Designing a nanobody against a Pam3 gp18 domain protein

The target is the cyanophage baseplate Pam3 plug gp18 domain-containing protein from Bacillales.

Target sequence: MTEEYIDIDKNEIPYSFEIELAGEVFEFEVNYNQAHDFFTLDLFKNGGALVVGEKLILNRPLFRNRIDIQLPKVQIIPLDRANSATRITYENLNETVFLYVGEPDE

Starting nanobody, numbered sequentially rather than by an antibody scheme: QVQLQESGGGLVQPGGSLRLSCAASGYTISDYPMNWVRQAPGEGREWVSGIGRYLKQKYYADSVKGRFTIARDNVKNTLYLLMDSLKSDDTAVYYCARALGPSRNIDEFDYWGQGTQVTVSS

Folding the sequences together gives this model.
Amino acid sequence: MTEEYIDIDKNEIPYSFEIELAGEVFEFEVNYNQAHDFFTLDLFKNGGALVVGEKLILNRPLFRNRIDIQLPKVQIIPLDRANSATRITYENLNETVFLYVGEPDE
Amino acid sequence: QVQLQESGGGLVQPGGSLRLSCAASGYTISDYPMNWVRQAPGEGREWVSGIGRYLKQKYYADSVKGRFTIARDNVKNTLYLLMDSLKSDDTAVYYCARALGPSRNIDEFDYWGQGTQVTVSS
């Protein structure tokens, strides 16, 4: 179980940040769809887009079903440790729902 | 007691480089987001760059992106700002500051250093 999570400053969306994951540097861009109340991430490496429009879904690991060797070699998954939310909302992201980072499942 | 102490400022020509340091004491620097803020003469404070806690998420104002690099050395408990391709508009007092959360709102920063002067020759 991981204790580390990606901080999202939802008041600054859309924005981007650099992050080192498993020894490799990536850039994420965070977007929010106001009409339908959901977030997306774009993932870049070395200036090139690897993934565009990855929707954040509660309890669903990011980038699942993708085999691109350039993707981060970690699990990133939005979770609510209190198990009270049914979906990610603007109000609960980075308040009670967090993007946890951990080892890939075996 | 939490203390932040900046150093490394000075006079440099346009196109030059400087490295600012911010030594933290009284806490572990990786436990909190850390930021650089600058204030040019006669102007308000402007957020420059930030680094997240544990995962080292790095953020930059558009005016410095590509020229400045924020870094943290957890062994030395020290925050850095590596400034390249300096311009006269970069002349300011540079402060490091601690945040409690991911906000870039400088009014929410709880501890500030005394600042270090950077002057890019005009």
């Amino acid at each position: 179980m991981t204790e580390e999570y990606i901080d999202i400053d939802k008041n600054e969306i859309p924005y981007s940040f650099e992050i080192e994951l498993a020894g490799e540097v990536f850039e994420f861009e965070v977007n929010y769809n106001q009409a339908h109340d959901f977030f997306t991430l774009d993932l870049f490496k070395n200036g090139g887009a690897l993934v565009v429009g990855e929707k954040l879904i509660l309890n669903r690991p990011l980038f699942r079903n993708r085999i691109d060797i350039q993707l981060p070699k970690v699990q990133i998954i939005p979770l609510d440790r209190a198990n009270s939310a049914t979906r990610i909302t603007y109000e609960n992201l980075n308040e009670t729902v967090f993007l946890y980072v951990g080892e890939p499942d075996e | 007691q939490v203390q932040l102490q900046e150093s490394g400022g000075g006079l440099v020509q346009p196109g030059g480089s400087l490295r600012l340091s911010c030594a933290a004491s009284g806490y572990t620097i990786s436990d909190y987001p850390m930021n650089w803020v600058r204030q040019a003469p006669g102007e308000g404070r402007e957020w420059v760059s930030g680094i997240g806690r544990y995962l080292k998420q790095k953020y930059y104002a558009d005016s410095v992106k590509g020229r400045f690099t924020i870094a943290r050395d957890n062994v030395k408990n020290t925050l850095y700002l590596l400034m390249d391709s300096l311009k006269s508009d970069d002349t300011a007092v540079y402060y490091c500051a601690r945040a409690l959360g991911p906000s870039r709102n400088i009014d929410e920063f709880d501890y500030w250093g005394q600042g270090t002067q950077v002057t890019v020759s005009s």

All structures here, and the effect of every change, are inferred from computer predictions rather than measured.

1. Pro102→Tyr, in the binder's CDR3 loop, makes predicted binding weaker than in the starting design, our first parent. The proline rests against target Asp7 and Asp9, whereas the tyrosine design cannot be placed reliably. The larger ring may fit poorly, or the loop may miss proline's rigidity.

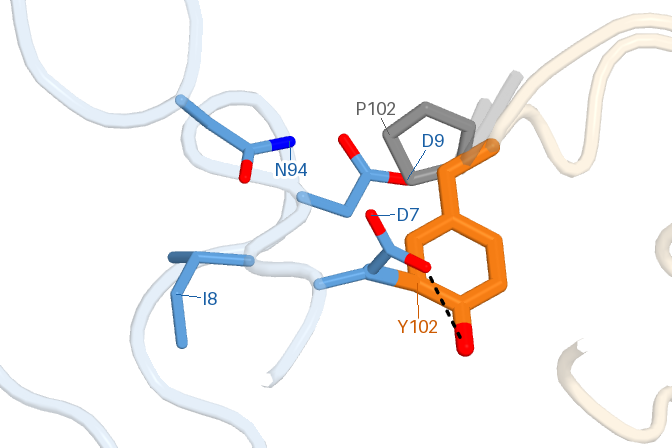
Pro102→Tyr, with the old side chain gray, the new one orange, and target Asp7, Ile8, Asp9 and Asn94 blue. The close-ups each come from a single predicted structure, whose polar contacts are dashed; some don't hold up in repeat predictions, and the text doesn't count them.

2. With Leu55→Ile/Gln57→Gly, in CDR2, predicted binding is much weaker. The parent's Leu55 touches target Glu4, Tyr5, Ile6 and Ile19, while its Gln57 lies against Ile6, Asp7, Phe17 and Ile19 and hydrogen-bonds to the Asp7 backbone. No dependable pose remains. Losing the glutamine side chain is a plausible cause, but the two changes are not separated.

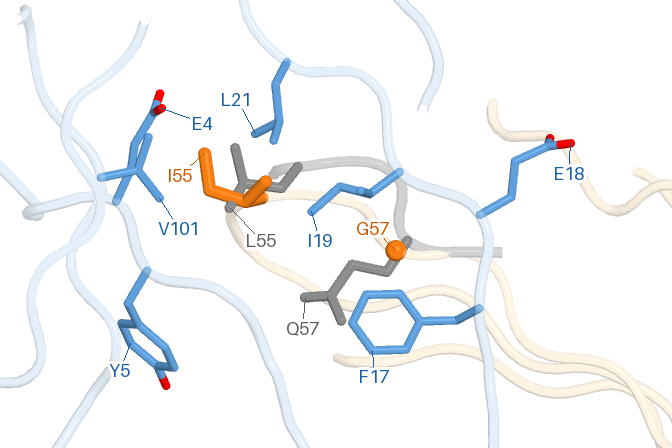
Leu55→Ile/Gln57→Gly near target Glu4, Tyr5, Phe17 and Ile19.

3. Leu55→Tyr gives much stronger predicted binding. The tyrosine still touches target Glu4, Tyr5 and Ile19, and now reaches Leu21 and Val101. It also hydrogen-bonds to Glu4 and pairs backbone to backbone with Glu20. Nearby, binder Arg53 gains a hydrogen bond to target Tyr5, and binder Lys56 settles against Glu20. The ring probably covers this hydrophobic patch better than leucine and helps seat the loop. This design becomes the parent.

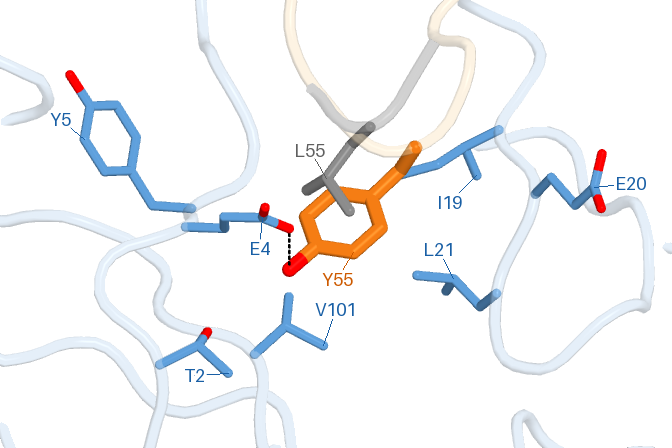
Leu55→Tyr among target Glu4, Tyr5, Ile19, Glu20, Leu21 and Val101.

4. After Arg53→Ile, in CDR2, predicted binding is weaker. Arginine forms a salt bridge with target Asp7 and a hydrogen bond with Tyr5. Isoleucine, short and nonpolar, can supply neither and finds no lasting contact.

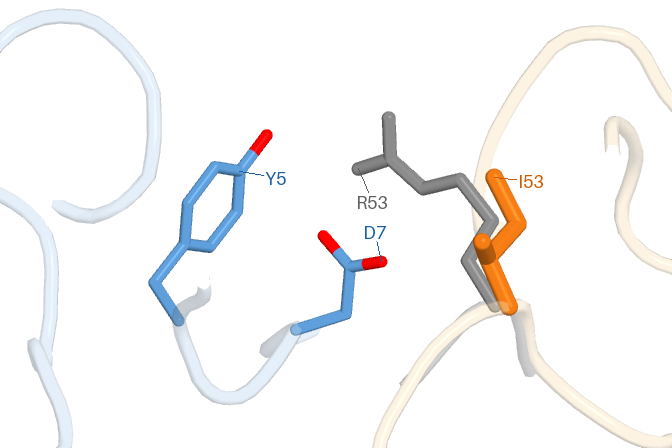
Arg53→Ile beside target Tyr5 and Asp7.

5. Lys56→Gly leaves predicted binding much weaker. The lysine lies along target Glu20 and pairs with its charge, while with glycine the binder's position is uncertain. The cost could come from the lost contact or from a more flexible backbone next to binder Tyr55.

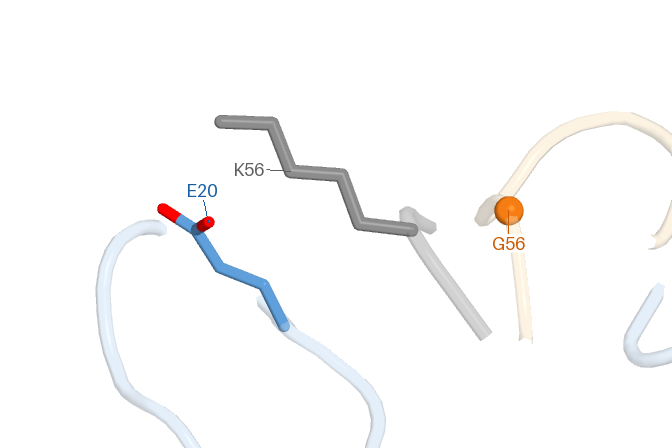
Lys56→Gly beside target Glu20.

6. For Pro102→Arg/Arg104→His, both in CDR3, predicted binding is weaker. Arg102 keeps proline's contacts with target Asp7 and Asp9 but loses Ile8, and forms no salt bridge. His104 still touches target Glu12 but lacks the parent's backbone hydrogen bond to Asp9. Either loss could matter.

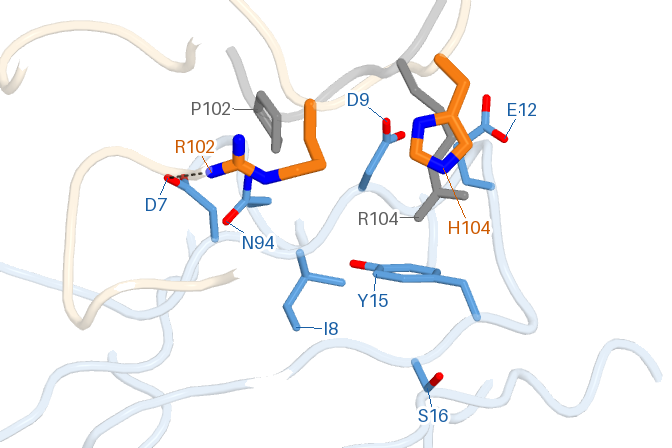
Pro102→Arg/Arg104→His near target Asp7, Ile8, Asp9 and Glu12.

7. Tyr54→Lys/Arg104→Lys results in much weaker predicted binding. In the parent, Tyr54 leans on target Glu4, and Arg104 meets Asp9 and Glu12. Lysines might seem suited to these acidic partners, yet no reliable complex emerges, so the contacts cannot say which change is responsible.

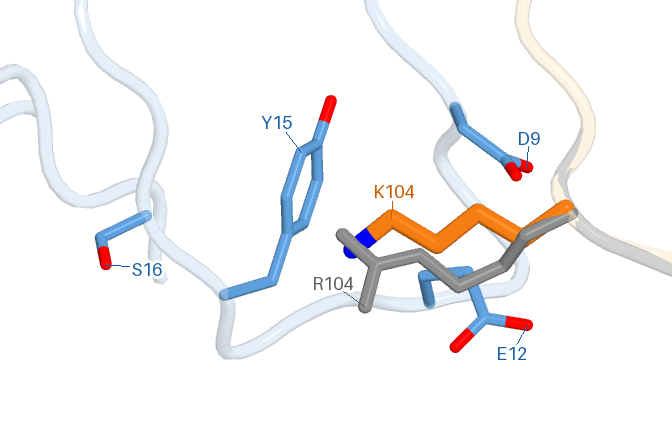
Arg104→Lys with target Asp9, Glu12, Tyr15 and Ser16.

8. With Tyr54→Arg/Tyr55→Gly, predicted binding is far weaker. Arg54 touches target Glu4 and hydrogen-bonds to the Glu3 backbone, but Gly55 keeps none of the ring's contacts. Binder Arg53 loses its bond to Tyr5, and Lys56 trades its packing and salt bridge with Glu20 for a backbone hydrogen bond. New polar contacts, including a salt bridge from binder Arg104 to Glu12, apparently cannot cover these losses.

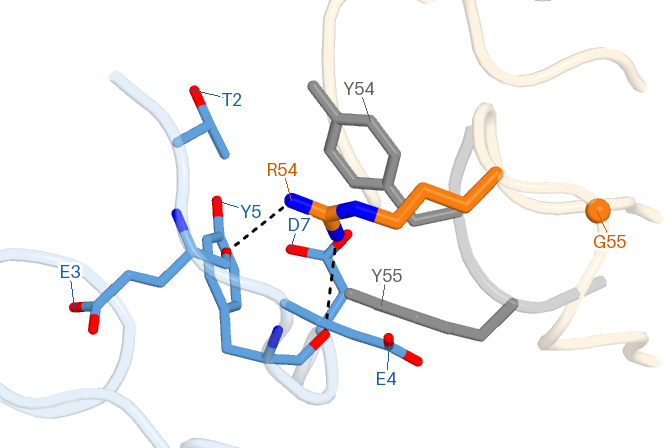
Tyr54→Arg/Tyr55→Gly near target Glu3, Glu4 and Tyr5, with the parent laid onto the new pose.

9. Tyr55→Lys/Lys58→Glu makes predicted binding much weaker, and the pose is unresolved. The first change takes the ring off the target's hydrophobic patch. The second puts a negative charge where the binder touches target Glu18 and pairs with its backbone, so repulsion may contribute.

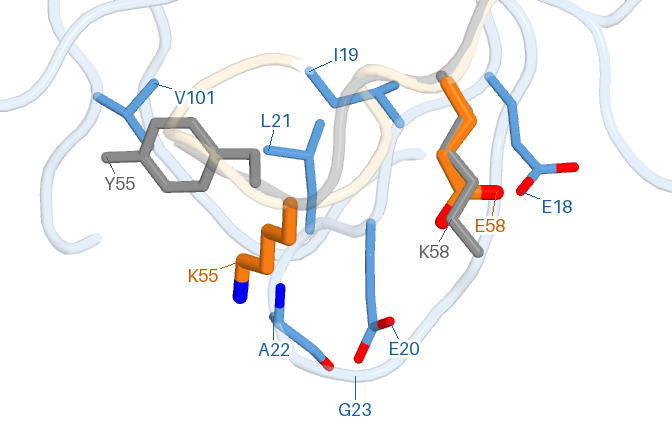
Tyr55→Lys/Lys58→Glu laid onto the parent's pose, near target Glu18, Ile19, Leu21 and Val101.

10. Lys56→Tyr/Gln57→Lys yields much weaker predicted binding, with no trustworthy placement. The pair removes the charge facing target Glu20 and puts one where glutamine fits against Ile6, Phe17 and Ile19. Those nonpolar neighbours may suit lysine poorly, though this design alone cannot show it.

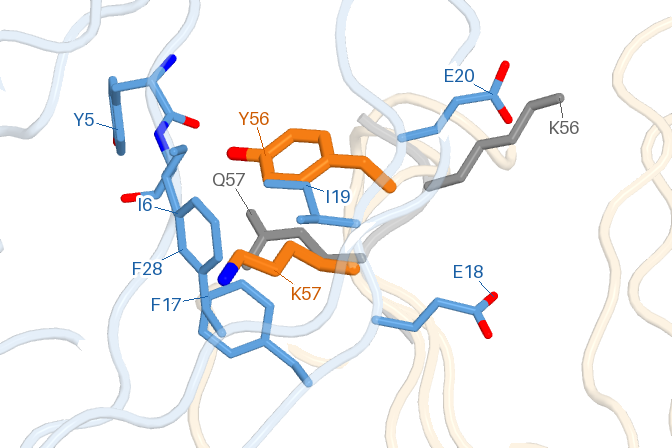
Lys56→Tyr/Gln57→Lys laid onto the parent's pose, near target Ile6, Phe17, Ile19 and Glu20.

11. With Tyr59→Thr/Gly101→Arg, predicted binding is stronger. In CDR2, the smaller threonine keeps tyrosine's contacts with Tyr15 and Phe17 on a target strand. In CDR3, Arg101 forms a salt bridge with target Glu95, where glycine had no stable contact. Either change could account for the gain, and both join Tyr55 in the new parent.

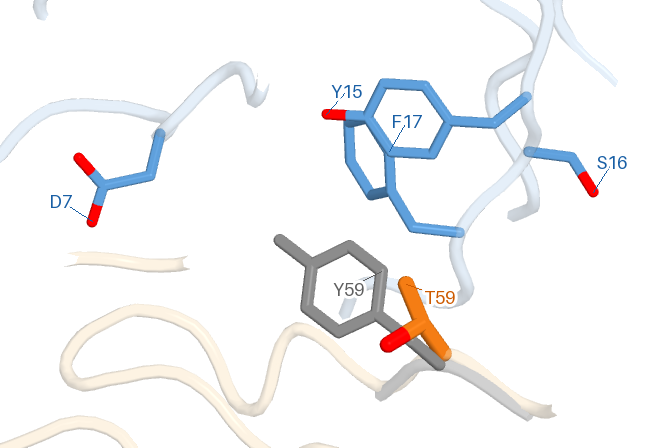
Tyr59→Thr with target Asp7, Tyr15, Ser16 and Phe17.

12. Tyr55→Asn/Arg101→Gln makes predicted binding far weaker. Neither new residue holds a contact, so both the ring's packing and the bridge to target Glu95 disappear. Binder Lys56 moves its salt bridge from target Glu20 to Glu4 and bonds to the Glu20 backbone, suggesting that CDR2 shifts.

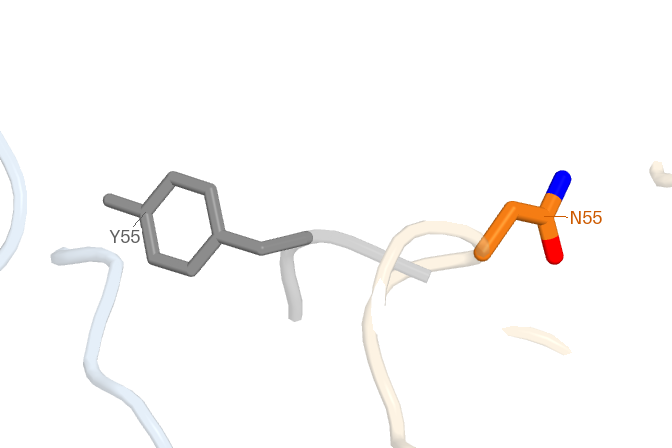
Tyr55→Asn with the parent laid onto the new pose and no target residue close enough to draw.

13. After Lys56→Asn/Thr59→Tyr, predicted binding is weaker. Asn56 replaces the salt bridge to target Glu20 with a hydrogen bond, and the restored Tyr59 touches Tyr15 and Phe17, as threonine does. Either the lost charge or the added bulk could be the cause.

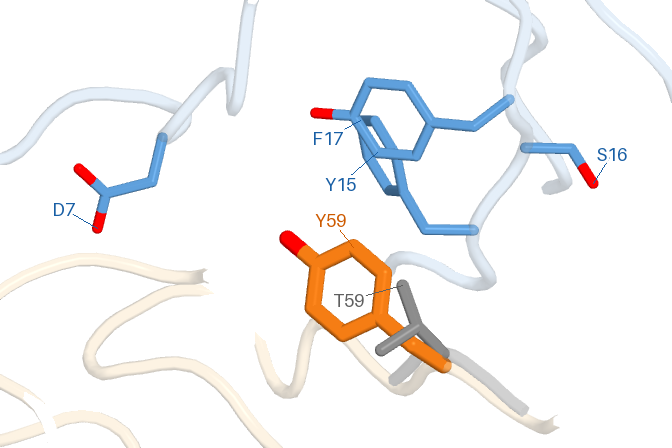
Thr59→Tyr with target Asp7, Tyr15, Ser16 and Phe17.

14. Tyr55→Ser gives much weaker predicted binding and no settled pose. Serine keeps a hydroxyl but is too short to span target Tyr5, Ile19, Leu21 and Val101. As a single change, it points directly to the value of the ring.

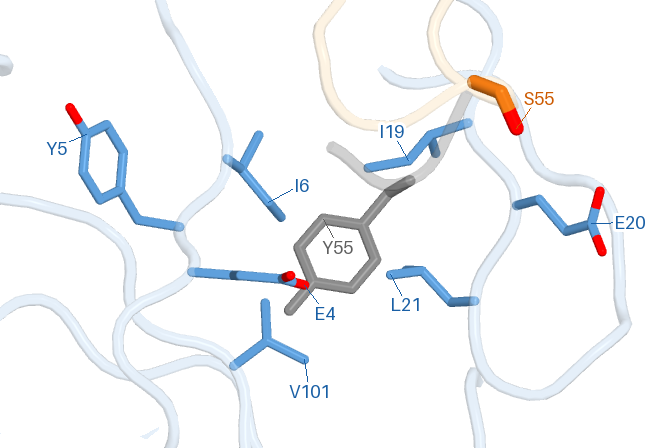
Tyr55→Ser laid onto the parent's pose, among target Glu4, Tyr5, Ile19, Leu21 and Val101.

15. With Lys56→Tyr/Pro102→Asn, predicted binding is about the same, and the parent stays. Tyr56 lies against target Glu20 without a salt bridge, and Asn102 touches Asp7 as proline does. Since tyrosine is tolerated here, Gln57→Lys becomes the likelier cause of the loss in design 10.

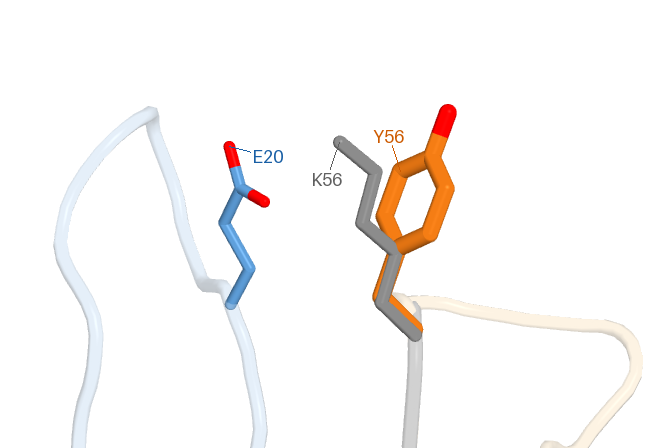
Lys56→Tyr beside target Glu20.

16. Ser103→Thr, in CDR3, leaves predicted binding essentially unchanged and is not kept. Both residues only graze target Asp9. The salt bridge from binder Arg101 to target Glu95 disappears without evident cost, which suggests it contributes little.

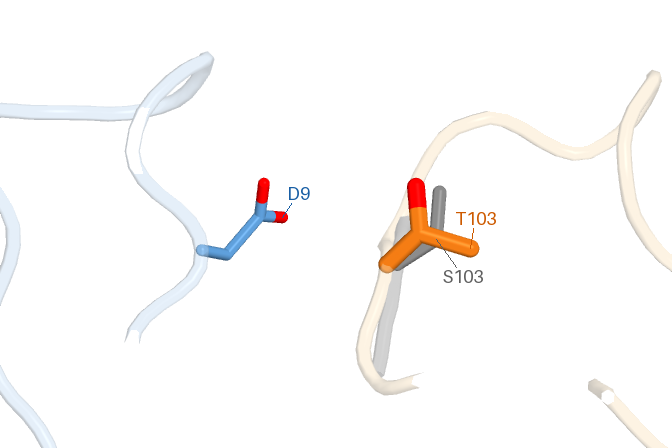
Ser103→Thr beside target Asp9.

17. For Lys56→Asn alone, predicted binding is level with the parent, which is retained. A hydrogen bond to target Glu20 seems to serve as well as the salt bridge, so glycine's problem in design 5 is probably not charge. Design 13 differs from this one only by Tyr59 and fares worse, which favors threonine there, although the contacts do not explain why.

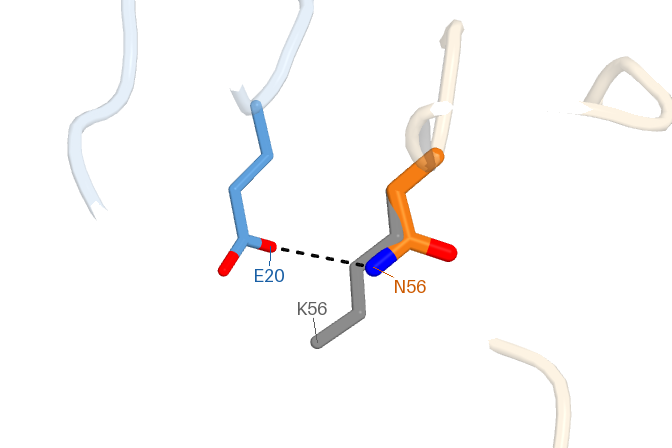
Lys56→Asn beside target Glu20.

18. Tyr55→Phe makes little difference to predicted binding, so the parent keeps tyrosine. Phenylalanine preserves the packing and the backbone pairing with target Glu20 but loses the hydrogen bond to Glu4, while binder Lys58 gains a salt bridge with Glu18. Taken with the serine design, this suggests that the ring matters and the hydroxyl is dispensable.

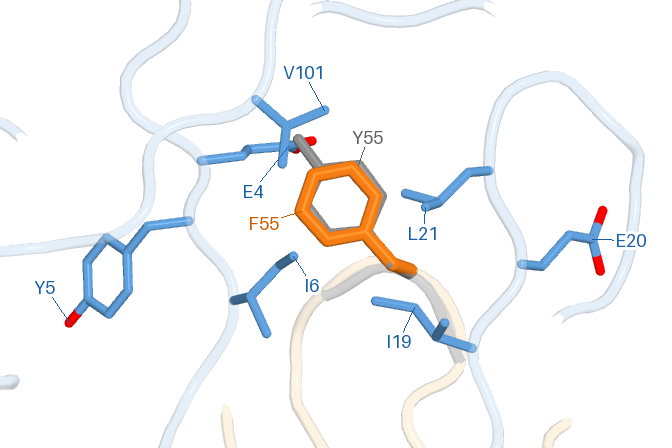
Tyr55→Phe among target Glu4, Tyr5, Ile19, Glu20, Leu21 and Val101.

19. Arg53→His/Tyr55→Val makes predicted binding much weaker, and the binder cannot be positioned with confidence. Histidine, shorter and mostly neutral, is unlikely to reproduce arginine's bonds to target Tyr5 and Asp7. Valine is hydrophobic but lacks the ring's reach. Both changes may contribute.

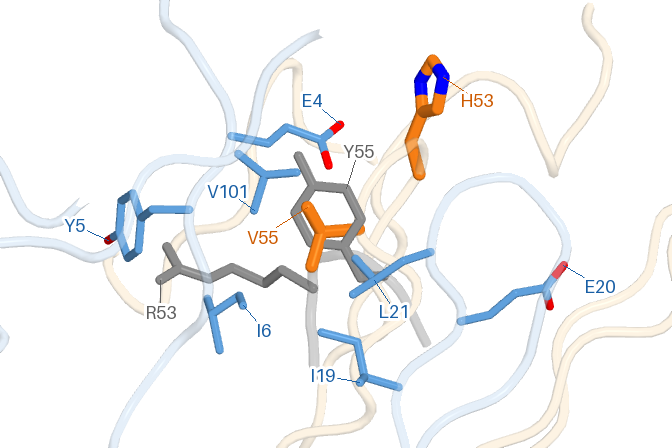
Arg53→His/Tyr55→Val near target Glu4, Tyr5, Ile19, Leu21 and Val101.

The best design overall is design 11, which carries Leu55→Tyr/Tyr59→Thr/Gly101→Arg. Its interface is modelled with confidence, and its predicted binding is much stronger than that of the starting nanobody.

Final sequence: QVQLQESGGGLVQPGGSLRLSCAASGYTISDYPMNWVRQAPGEGREWVSGIGRYYKQKTYADSVKGRFTIARDNVKNTLYLLMDSLKSDDTAVYYCARALRPSRNIDEFDYWGQGTQVTVSS

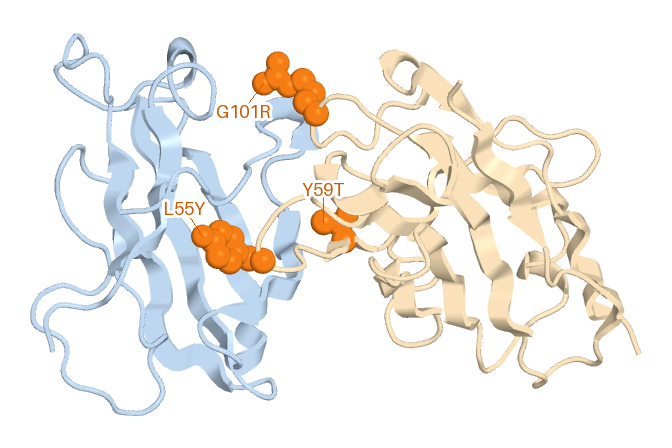
The final complex, with the target pale blue, the binder pale orange, and the changed side chains Tyr55, Thr59 and Arg101 as orange spheres.

Against this target, the predictions favor a binder whose CDR2 pairs with the backbone of target Glu18 and Glu20 and carries an aromatic ring at position 55. Tyrosine or phenylalanine there covers target Tyr5, Ile19, Leu21 and Val101. Around that ring they favor Arg53 facing target Tyr5 and Asp7, and threonine over tyrosine at 59. Binder Tyr54, Gln57 and Lys58 seem worth keeping, though each is changed only alongside another residue. Position 56 appears to need a side chain that meets target Glu20, but not necessarily a charged one.

CDR3 looks more permissive: asparagine at 102 is tolerated in a paired change, threonine at 103 is neutral, and the Arg101 salt bridge seems optional. The predictions argue against non-aromatic residues at 55, glycine at 56, isoleucine at 53 and probably bulky residues at 102. Although the target is acidic, they give no general reward for adding positive charge.